# Tuning an antibody against a bacterial glutathione peroxidase

The starting design is an antibody Fv that sits across strands and loops of a glutathione peroxidase from Nitrobacteraceae. Its structures and all outcomes below are computed, so treat them as plausible estimates rather than measurements.

Target: MSDELPDRLSTDPRSPYYDAKLLERDIGIRFKGVEKTNVEEYCVSEGWVRMSVGSAKDRHGNPVTMKFSGPVEPYFKS

Starting design: VH: EVQLQESGTELVKPGASVKISCKASGYNIADDPMHWVKQRPEQGLEWIGYIWLKKREIKYNEKFKVKATLTADQSSSTAYMQLNSLTSEDSAVYFCKREPLLEPEDDYWGQGTTLTVSS VL: DIELTQSPSSLSASLGGKVTITCKASQDIGLFLGWYQHKPGKGPRLLIHYTSHSVPGIPSRFRGSGSGRDYSFSISNLEGGDIATYYCLQYLTPDTFGGGTKLEIK

Predicted structure:
Amino acid sequence: MSDELPDRLSTDPRSPYYDAKLLERDIGIRFKGVEKTNVEEYCVSEGWVRMSVGSAKDRHGNPVTMKFSGPVEPYFKS
Amino acid sequence: EVQLQESGTELVKPGASVKISCKASGYNIADDPMHWVKQRPEQGLEWIGYIWLKKREIKYNEKFKVKATLTADQSSSTAYMQLNSLTSEDSAVYFCKREPLLEPEDDYWGQGTTLTVSS
Amino acid sequence: DIELTQSPSSLSASLGGKVTITCKASQDIGLFLGWYQHKPGKGPRLLIHYTSHSVPGIPSRFRGSGSGRDYSFSISNLEGGDIATYYCLQYLTPDTFGGGTKLEIK
């Protein structure tokens, strides 16, 4: 098992970038140098994170999320 | 690459029915709602409804509930809209569009189908 | 049904200028407002979603703002390619478009 995080990773089971086994690990995200705890997806090469917006849901019952551009540093906390 | 290809321009007589097609490529049409939108120059854009095969869900704008019937065939990757009892009020451009459930850039539209209803 | 009152219905502006279009909803729609650009012969193009969030690839000179019932959209540094009709869209409930704003550049 690699100790490297992928370029892109999502917590959304509908995403092709979802990886259930990897998400069992304790993963942290620094965005623009600041730790963020509400990150649903990241992409290092494209330089963005997707974050949930509080508890808001769309008309289909899915969480509302937004993408923000900037430097992304994913890491294993342990 | 995602593409939505609609059927060609239709010229029909009042009282007839027409079935407009929207063939999707580059994704599985069952995964997302497929919407239909009517455009007339002086009326702007009007939402007709959507079909979502994965959820077995079809929703209509009440204004179009009797006029339009939405279907889709996953095996041919094609969505359809049938318009009944055509009048001159139905002359318009009709678009299919994919609802972007997660990525806003997945807001793909067909090129439009021009329907002309004339006596 | 949620109604959207979009103003103005038409605009004329100069290259390099700025325009502002407003959209007022008949009830609170929160974040669920988007802005489309529509040119004849093409499908509409989504510019802004969730009130103020740019779609990837859309120039930053297109901006949205607002909350509750009152929403605004602006285009700065106007270019000839911005000649189009612009629509607001609410998607809190079954979709409703605003009446549209025809933009001309003189």
């Amino acid at each position: 098992m690699s100790d490297e995080l992928p370029d892109r990773l999502s917590t959304d089971p509908r995403s092709p970038y979802y990886d259930a086994k990897l998400l069992e690990r304790d993963i942290g995200i620094r965005f623009k140098g600041v730790e963020k705890t509400n990150v649903e997806e990241y992409c290092v090469s494209e330089g963005w994170v997707r974050m949930s917006v509080g508890s808001a849901k769309d008309r289909h019952g899915n969480p509302v999320t937004m993408k923000f551009s900037g430097p992304v540093e994913p890491y294993f906390k342990s | 690459e995602v593409q939505l290809q609609e059927s060609g321009t239709e010229l029909v007589k009042p009282g007839a029915s027409v079935k407009i097609s929207c063939k999707a490529s580059g994704y599985n049409i069952a995964d997302d709602p497929m919407h239909w939108v009517k455009q007339r120059p002086e009326q702007g854009l009007e939402w007709i409804g959507y079909i979502w095969l994965k959820k077995r869900e079809i929703k209509y704008n009440e204004k179009f509930k009797v006029k339009a019937t939405l279907t889709a065939d996953q095996s041919s990757s094609t969505a359809y809209m049938q318009l009944n009892s055509l009048t001159s009020e139905d002359s318009a451009v009709y678009f299919c569009k994919r609802e972007p459930l997660l990525e806003p850039e997945d807001d793909y539209w067909g090129q439009g189908t021009t329907l002309t209803v004339s006596s | 049904d949620i109604e959207l009152t979009q103003s103005p219905s038409s605009l004329s502006a100069s290259l390099g200028g700025k325009v502002t279009i407003t959209c007022k909803a008949s009830q609170d729609i929160g974040l669920f407002l988007g802005w489309y650009q529509h040119k004849p012969g093409k499908g509409p193009r989504l510019l802004i979603h969730y009130t103020s969030h740019s779609v990837p690839g859309i120039p930053s000179r297109f901006r949205g703002s607002g909350s509750g019932r009152d929403y605004s959209f602006s285009i700065s540094n106007l270019e000839g390619g911005d000649i189009a009709t612009y629509y607001c869209l609410q998607y809190l409930t079954p979709d409703t478009f605003g009446g549209g704003t025809k933009l001309e550049i003189k």

Numbering runs sequentially along each chain. Antibody residues are marked heavy or light; unmarked residues belong to the target.

Heavy Glu99 and light Asp95 form salt bridges with Arg59, while heavy Tyr50 and Trp52 rest against neighboring His60. Heavy Glu103 pairs with Arg8, Arg50 and Lys67. Light Leu31, Phe32, Tyr50 and His53 share a greasy patch around Val64 and Met66.

Each mutant is built on, and compared with, the incumbent: the best design so far.

## Heavy P33L + light L31S

Q: What happens with leucine in CDR-H1 and serine in CDR-L1?

A: A large predicted loss, with no reliable pose. Heavy Pro33 only grazes His60 but may shape its loop, and serine offers little of the greasy surface that light Leu31 lays against Met66.

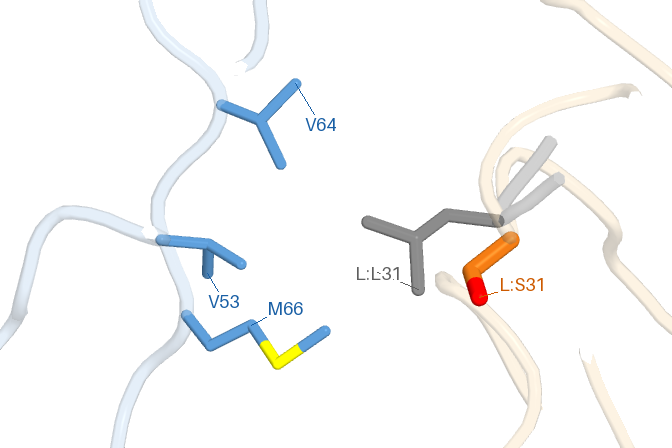
Light L31S near Val64 and Met66, overlaid on the earlier pose, with the old side chain gray, the new one orange and target residues blue. Each close-up shows one of several predicted models, with close polar atoms joined by dashes; the description keeps to bonds found in a majority of the models.

## Heavy Y50R + light F32Y

Q: How do arginine in CDR-H2 and tyrosine in CDR-L1 fare?

A: The mutant is predicted to bind far more weakly, and its placement is uncertain. Arginine replaces a ring touching His60 and may be repelled by Arg59. Tyrosine adds a hydroxyl where light Phe32 meets Asp58 and Val64.

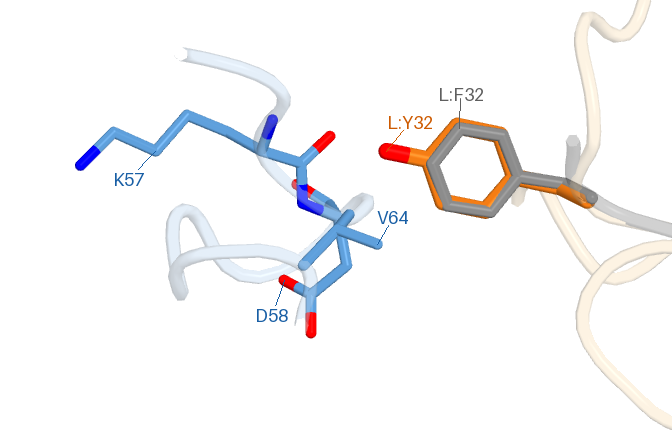
Light F32Y near Asp58 and Val64, overlaid on the earlier pose.

## Heavy W52G + light Y50R

Q: What if these CDR2 aromatics become glycine and arginine?

A: Predicted binding falls sharply, and no convincing pose emerges. Glycine removes the ring against His60, while arginine brings charge to hydrophobic Val64 and Met66. Either could be responsible.

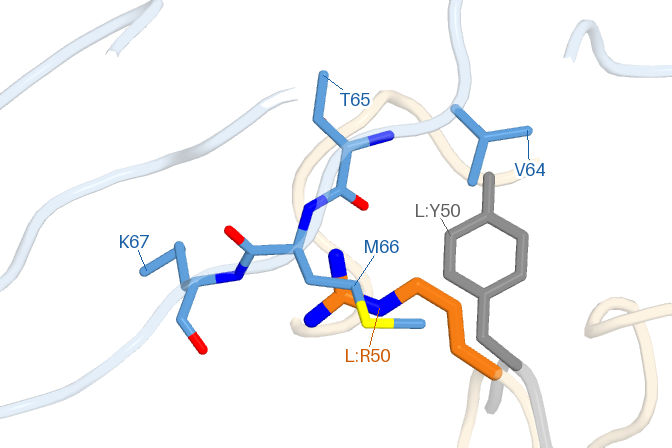
Light Y50R near Val64 and Met66, overlaid on the earlier pose.

## Heavy E103D + light Y50L

Q: What about a shorter acid in CDR-H3 and leucine in CDR-L2?

A: A predicted gain, making this the incumbent. Heavy Asp103 keeps the Arg50 salt bridge, gives up those to Arg8 and Lys67, and no longer sits near like-charged Glu41. Light Leu50 covers Val64 and Met66, as tyrosine did. Less repulsion or a better hydrophobic fit could explain the gain.

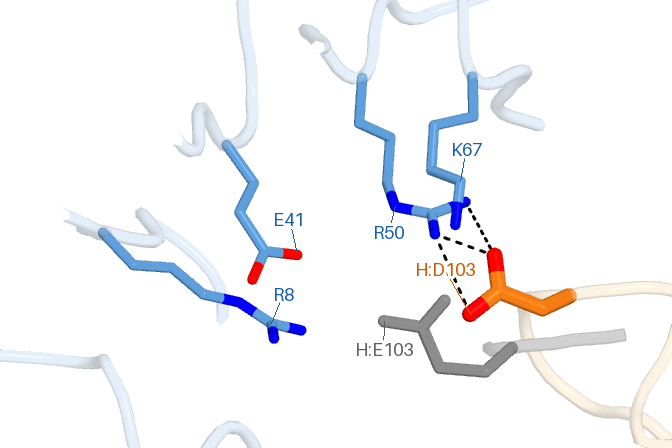
Heavy E103D with Arg8, Glu41, Arg50 and Lys67.

## Heavy P100D + light P94S

Q: What comes of replacing a proline in each CDR3?

A: This mutant is predicted to bind more tightly and takes over as incumbent. Heavy position 100 makes no lasting contact either way, and light position 94 still just brushes Arg59.

The changes appear elsewhere: heavy Leu102 settles against Arg14, and heavy Glu105 bridges to Arg50. Against that, heavy Asp103 approaches Glu41 and heavy Glu99 loses its packing against His60. Removing prolines may let the loops reseat.

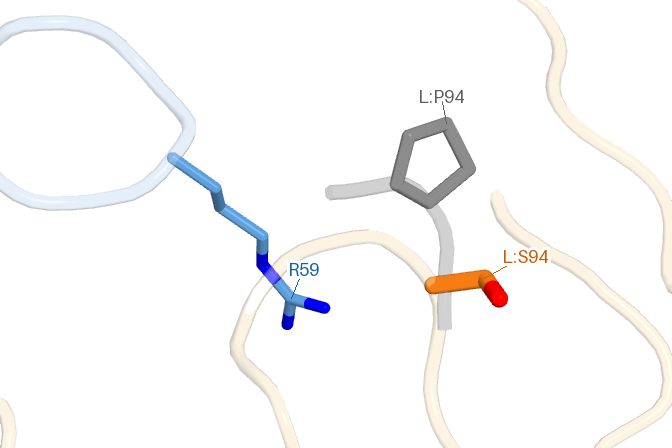
Light P94S beside Arg59.

## Heavy P33V + light F32P

Q: How do valine in CDR-H1 and proline in CDR-L1 compare?

A: The predicted loss is large. Heavy Val33 makes fuller contact with His60, but light Pro32 abandons Asp58 and Val64 and merely skims Lys57. Light His53 and Thr93 lose their hydrogen bonds, and heavy Lys97 nears like-charged Arg59. New heavy-chain contacts with Arg59 and His60 apparently cannot compensate.

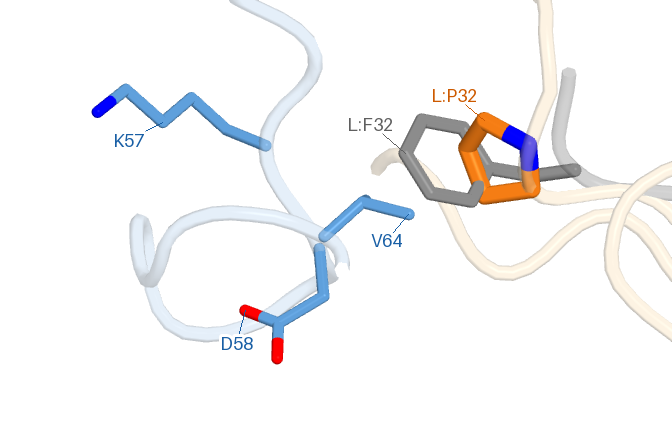
Light F32P with Lys57, Asp58 and Val64.

## Light G30S + H53F

Q: What do serine in CDR-L1 and phenylalanine in CDR-L2 do?

A: The mutant is predicted to bind more weakly. Light position 30 stays clear of the target. Light Phe53 keeps histidine's contact with Met66 and Phe68 but cannot hydrogen-bond to the Lys67 backbone, a plausible cost.

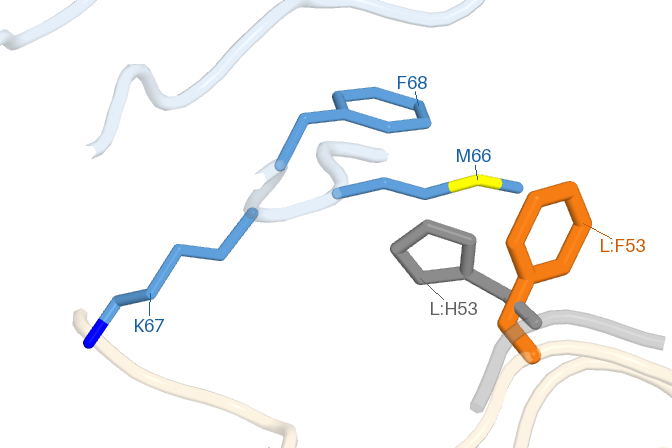
Light H53F with Met66, Lys67 and Phe68.

## Heavy E105Y + light F32I

Q: What follows from tyrosine in CDR-H3 and isoleucine in CDR-L1?

A: A steep predicted loss, without a dependable pose. Tyrosine lacks the charge that pairs heavy Glu105 with Arg50, and branched isoleucine may fit Asp58 and Val64 less well than a flat ring.

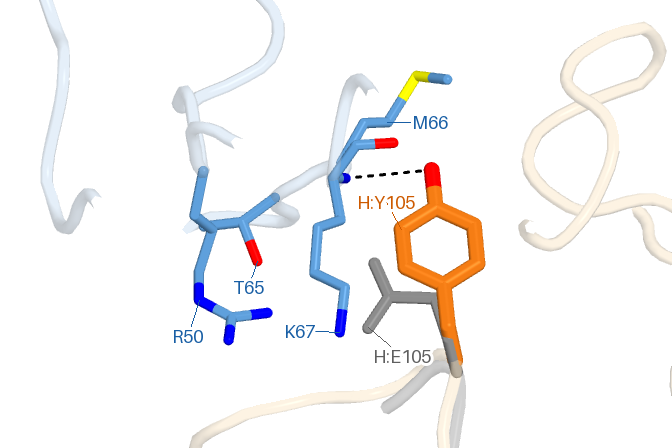
Heavy E105Y with Arg50 and Lys67.

## Heavy L102F + light L50Y

Q: What if these two leucines become aromatic?

A: Binding is predicted to be much weaker. Heavy Phe102 still meets Arg14, and the restored light Tyr50 still meets Val64 and Met66. The contacts don't explain the drop, though extra bulk might.

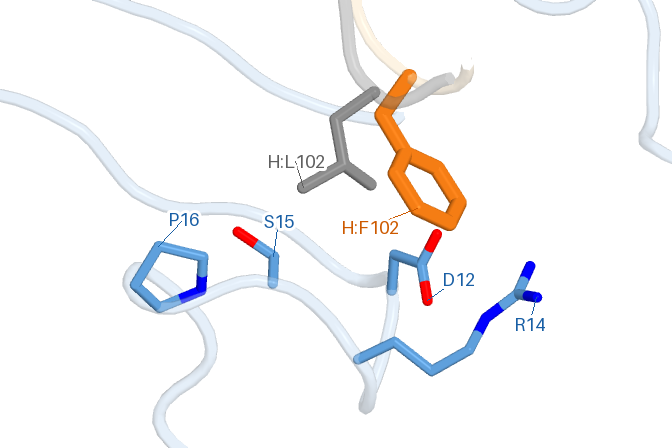
Heavy L102F with Asp12, Arg14 and Ser15.

## Heavy Y50N + light T93I

Q: How about asparagine in CDR-H2 and isoleucine in CDR-L3?

A: Predicted binding is about level, so the incumbent stays. Heavy Asn50 loses the contact with His60. Light position 93 gives up its backbone hydrogen bond to Arg59, but light Ser94 supplies one instead, perhaps cushioning the change.

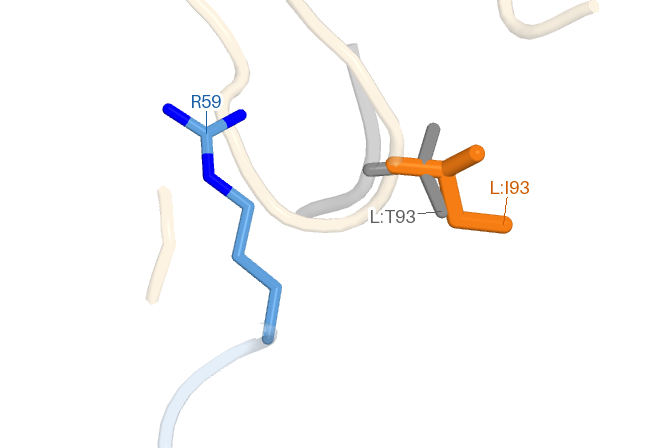
Light T93I beside Arg59.

## Light L50I + P56A

Q: What do isoleucine and alanine bring to CDR-L2?

A: No clear predicted change, and neither is kept. Light Ile50 covers Val64 and Met66 like leucine, while light Ala56 lets go of Lys67. Heavy Glu105 loses its Arg50 salt bridge and Lys67 packing, but heavy Asp103 pairs with Lys67 and leaves Glu41. These shifts may cancel.

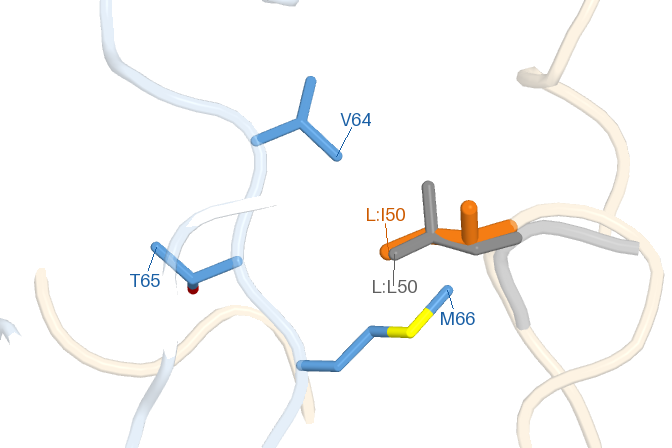
Light L50I with Val64 and Met66.

## Heavy W52Y + light Y91F

Q: What happens when aromatics in CDR-H2 and CDR-L3 become other aromatics?

A: A predicted gain gives a new incumbent. Heavy Tyr52 still rests on His60, and light position 91 still only grazes Arg59. Heavy Lys55 now hydrogen-bonds to the His60 backbone, and heavy Asp103 trades proximity to Glu41 for a salt bridge with Lys67. The benefit may be indirect, and neither substitution can claim it alone.

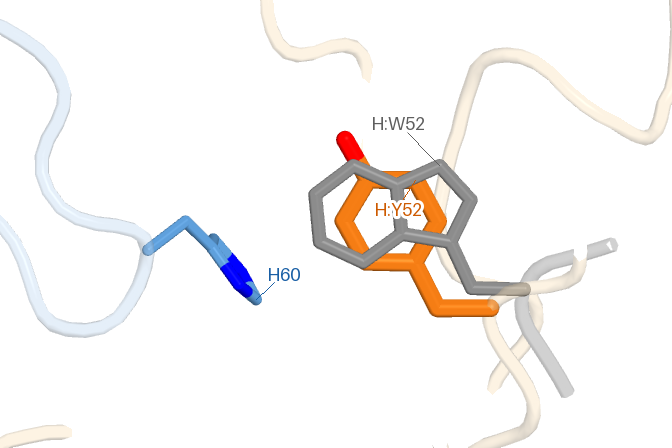
Heavy W52Y beside His60.

## Heavy E99G + light D95F

Q: What if an acid in each CDR3 becomes uncharged?

A: The mutant is predicted to bind far more weakly and has no trustworthy pose. Both acids pair with Arg59, and heavy Glu99 also hydrogen-bonds to His60. Glycine and phenylalanine probably leave that arginine without a charged partner.

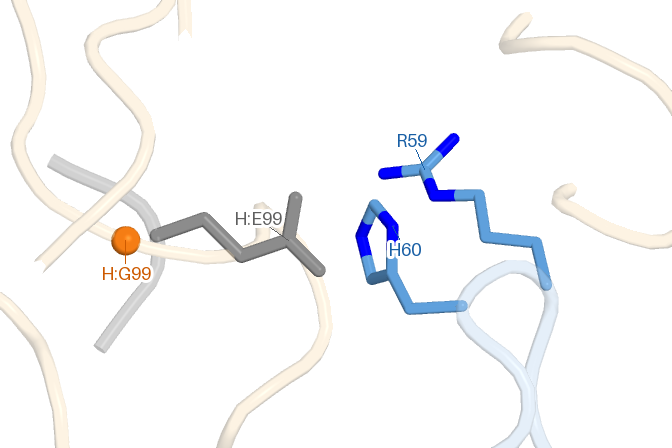
Heavy E99G near Arg59 and His60, overlaid on the earlier pose.

## Heavy Y52F + L101P

Q: How do phenylalanine in CDR-H2 and proline in CDR-H3 fare?

A: A predicted loss. Heavy Phe52 retains the ring contact with His60. Heavy Leu101 also lies against His60, but proline there only skims Asn62, so reduced cover or a constrained loop may be the cause.

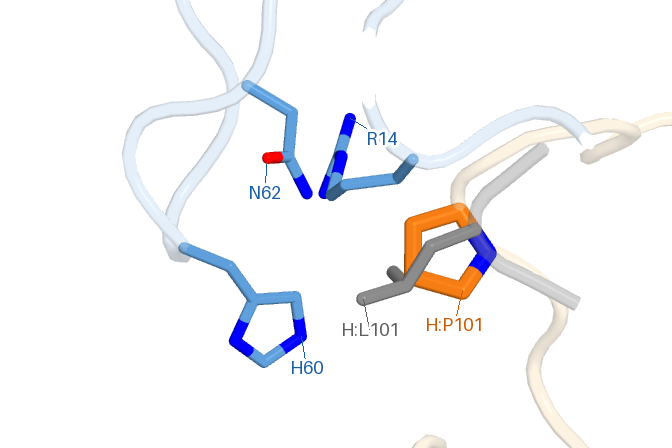
Heavy L101P with Arg14, His60 and Asn62.

## Heavy Y52W + light H53Y

Q: What about larger rings in both CDR2 loops?

A: Predicted binding weakens. Heavy Trp52 still touches His60, and light Tyr53 extends its packing to Val53, with Met66 also gaining contacts. However, light position 53 and heavy Glu105 lose their hydrogen bonds to the Lys67 backbone, heavy Lys55 loses its own to His60, and heavy Asp103 returns toward Glu41. The added packing seems a poor trade.

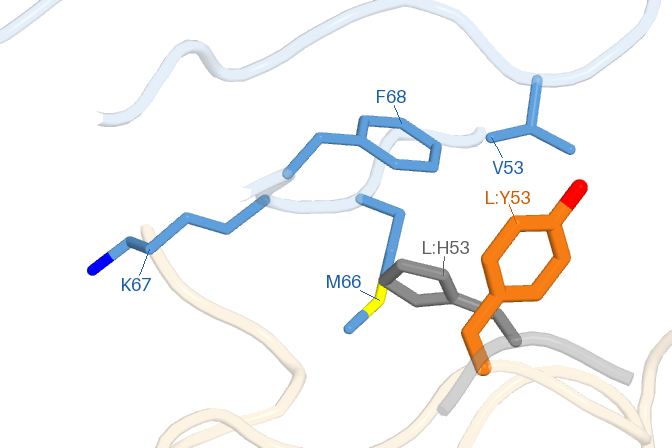
Light H53Y with Val53, Met66, Lys67 and Phe68.

## Light F32L + T93Y

Q: What do leucine in CDR-L1 and tyrosine in CDR-L3 do?

A: This mutant is predicted to bind more weakly. Light Tyr93 preserves the backbone hydrogen bond to Arg59. Light Leu32 leaves Asp58 and hardly reaches Val64, and light Pro56 slips off Lys67. Lost packing is a likely reason.

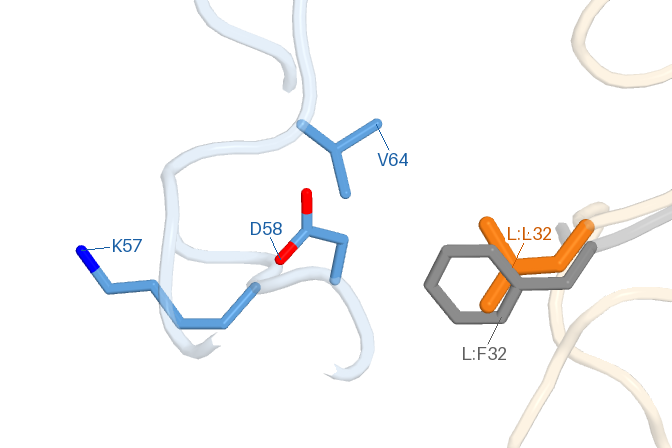
Light F32L with Lys57, Asp58 and Val64.

## Heavy P104Y + light P56Y

Q: What if prolines in CDR-H3 and CDR-L2 become tyrosines?

A: A large predicted loss. Heavy position 104, previously just brushing Arg50, hydrogen-bonds to Asp58 and the Pro63 backbone. Light Tyr56 keeps Lys67 and adds Trp48 and the Glu46 backbone. Heavy Glu105 loses its Arg50 salt bridge, but the contacts hardly explain so big a drop; the prolines may support useful loop shapes.

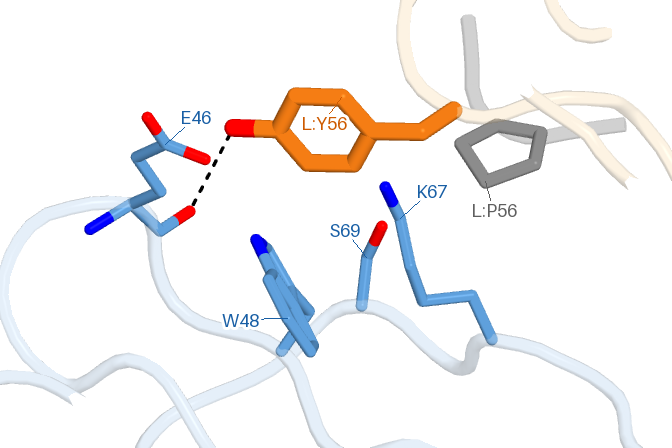
Light P56Y with Glu46, Trp48 and Lys67.

## Heavy E99L + light F91Y

Q: How about leucine in CDR-H3 and tyrosine in CDR-L3?

A: Predicted binding drops steeply, leaving the pose unresolved. Leucine cannot reproduce heavy Glu99's salt bridge to Arg59 or hydrogen bond to His60. Light Tyr91 was tolerated in earlier incumbents, making the missing acid the likelier cause.

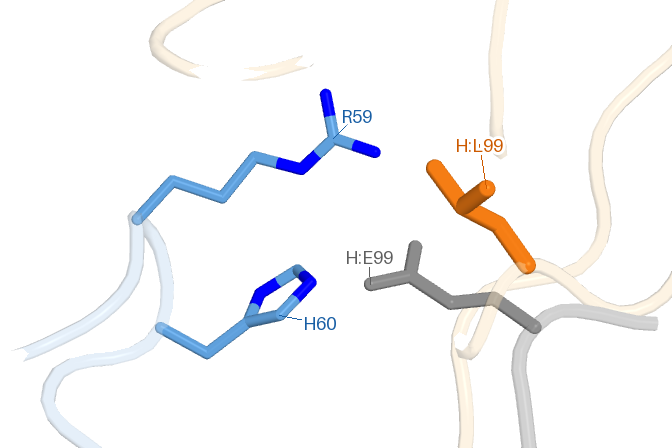
Heavy E99L near Arg59 and His60, overlaid on the earlier pose.

## The resulting design

The best design carries heavy W52Y + P100D + E103D and light Y50L + Y91F + P94S. It is predicted to bind far more tightly than the start, with a confidently modelled interface.

Final design: VH: EVQLQESGTELVKPGASVKISCKASGYNIADDPMHWVKQRPEQGLEWIGYIYLKKREIKYNEKFKVKATLTADQSSSTAYMQLNSLTSEDSAVYFCKREDLLDPEDDYWGQGTTLTVSS VL: DIELTQSPSSLSASLGGKVTITCKASQDIGLFLGWYQHKPGKGPRLLIHLTSHSVPGIPSRFRGSGSGRDYSFSISNLEGGDIATYYCLQFLTSDTFGGGTKLEIK

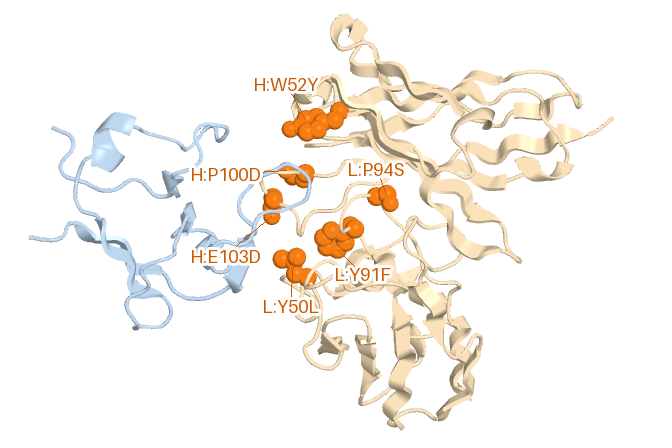
The final complex, with the target pale blue, the antibody pale orange and side chains that differ from the start as orange spheres.

## What this target wants

Because substitutions came in pairs, preferences at single positions remain inferences.

The predictions favor acids facing the target's basic residues: heavy Glu99 and light Asp95 at Arg59, and heavy Asp103 and Glu105 around Arg50 and Lys67, preferably clear of Glu41. Around His60, they favor heavy Tyr52 and Leu101, with heavy Lys55 reaching the backbone. Heavy Tyr50 appears less essential.

On the patch around Val64 and Met66, they favor phenylalanine at light 32, leucine or isoleucine at light 50, and histidine at light 53, which combines packing with a hydrogen bond to the Lys67 backbone. Leucine at heavy 102 appears to suit Arg14.

They argue against removing the acids at Arg59, replacing light Phe32, putting arginine at position 50 of either chain, or adding bulky rings simply to gain contacts.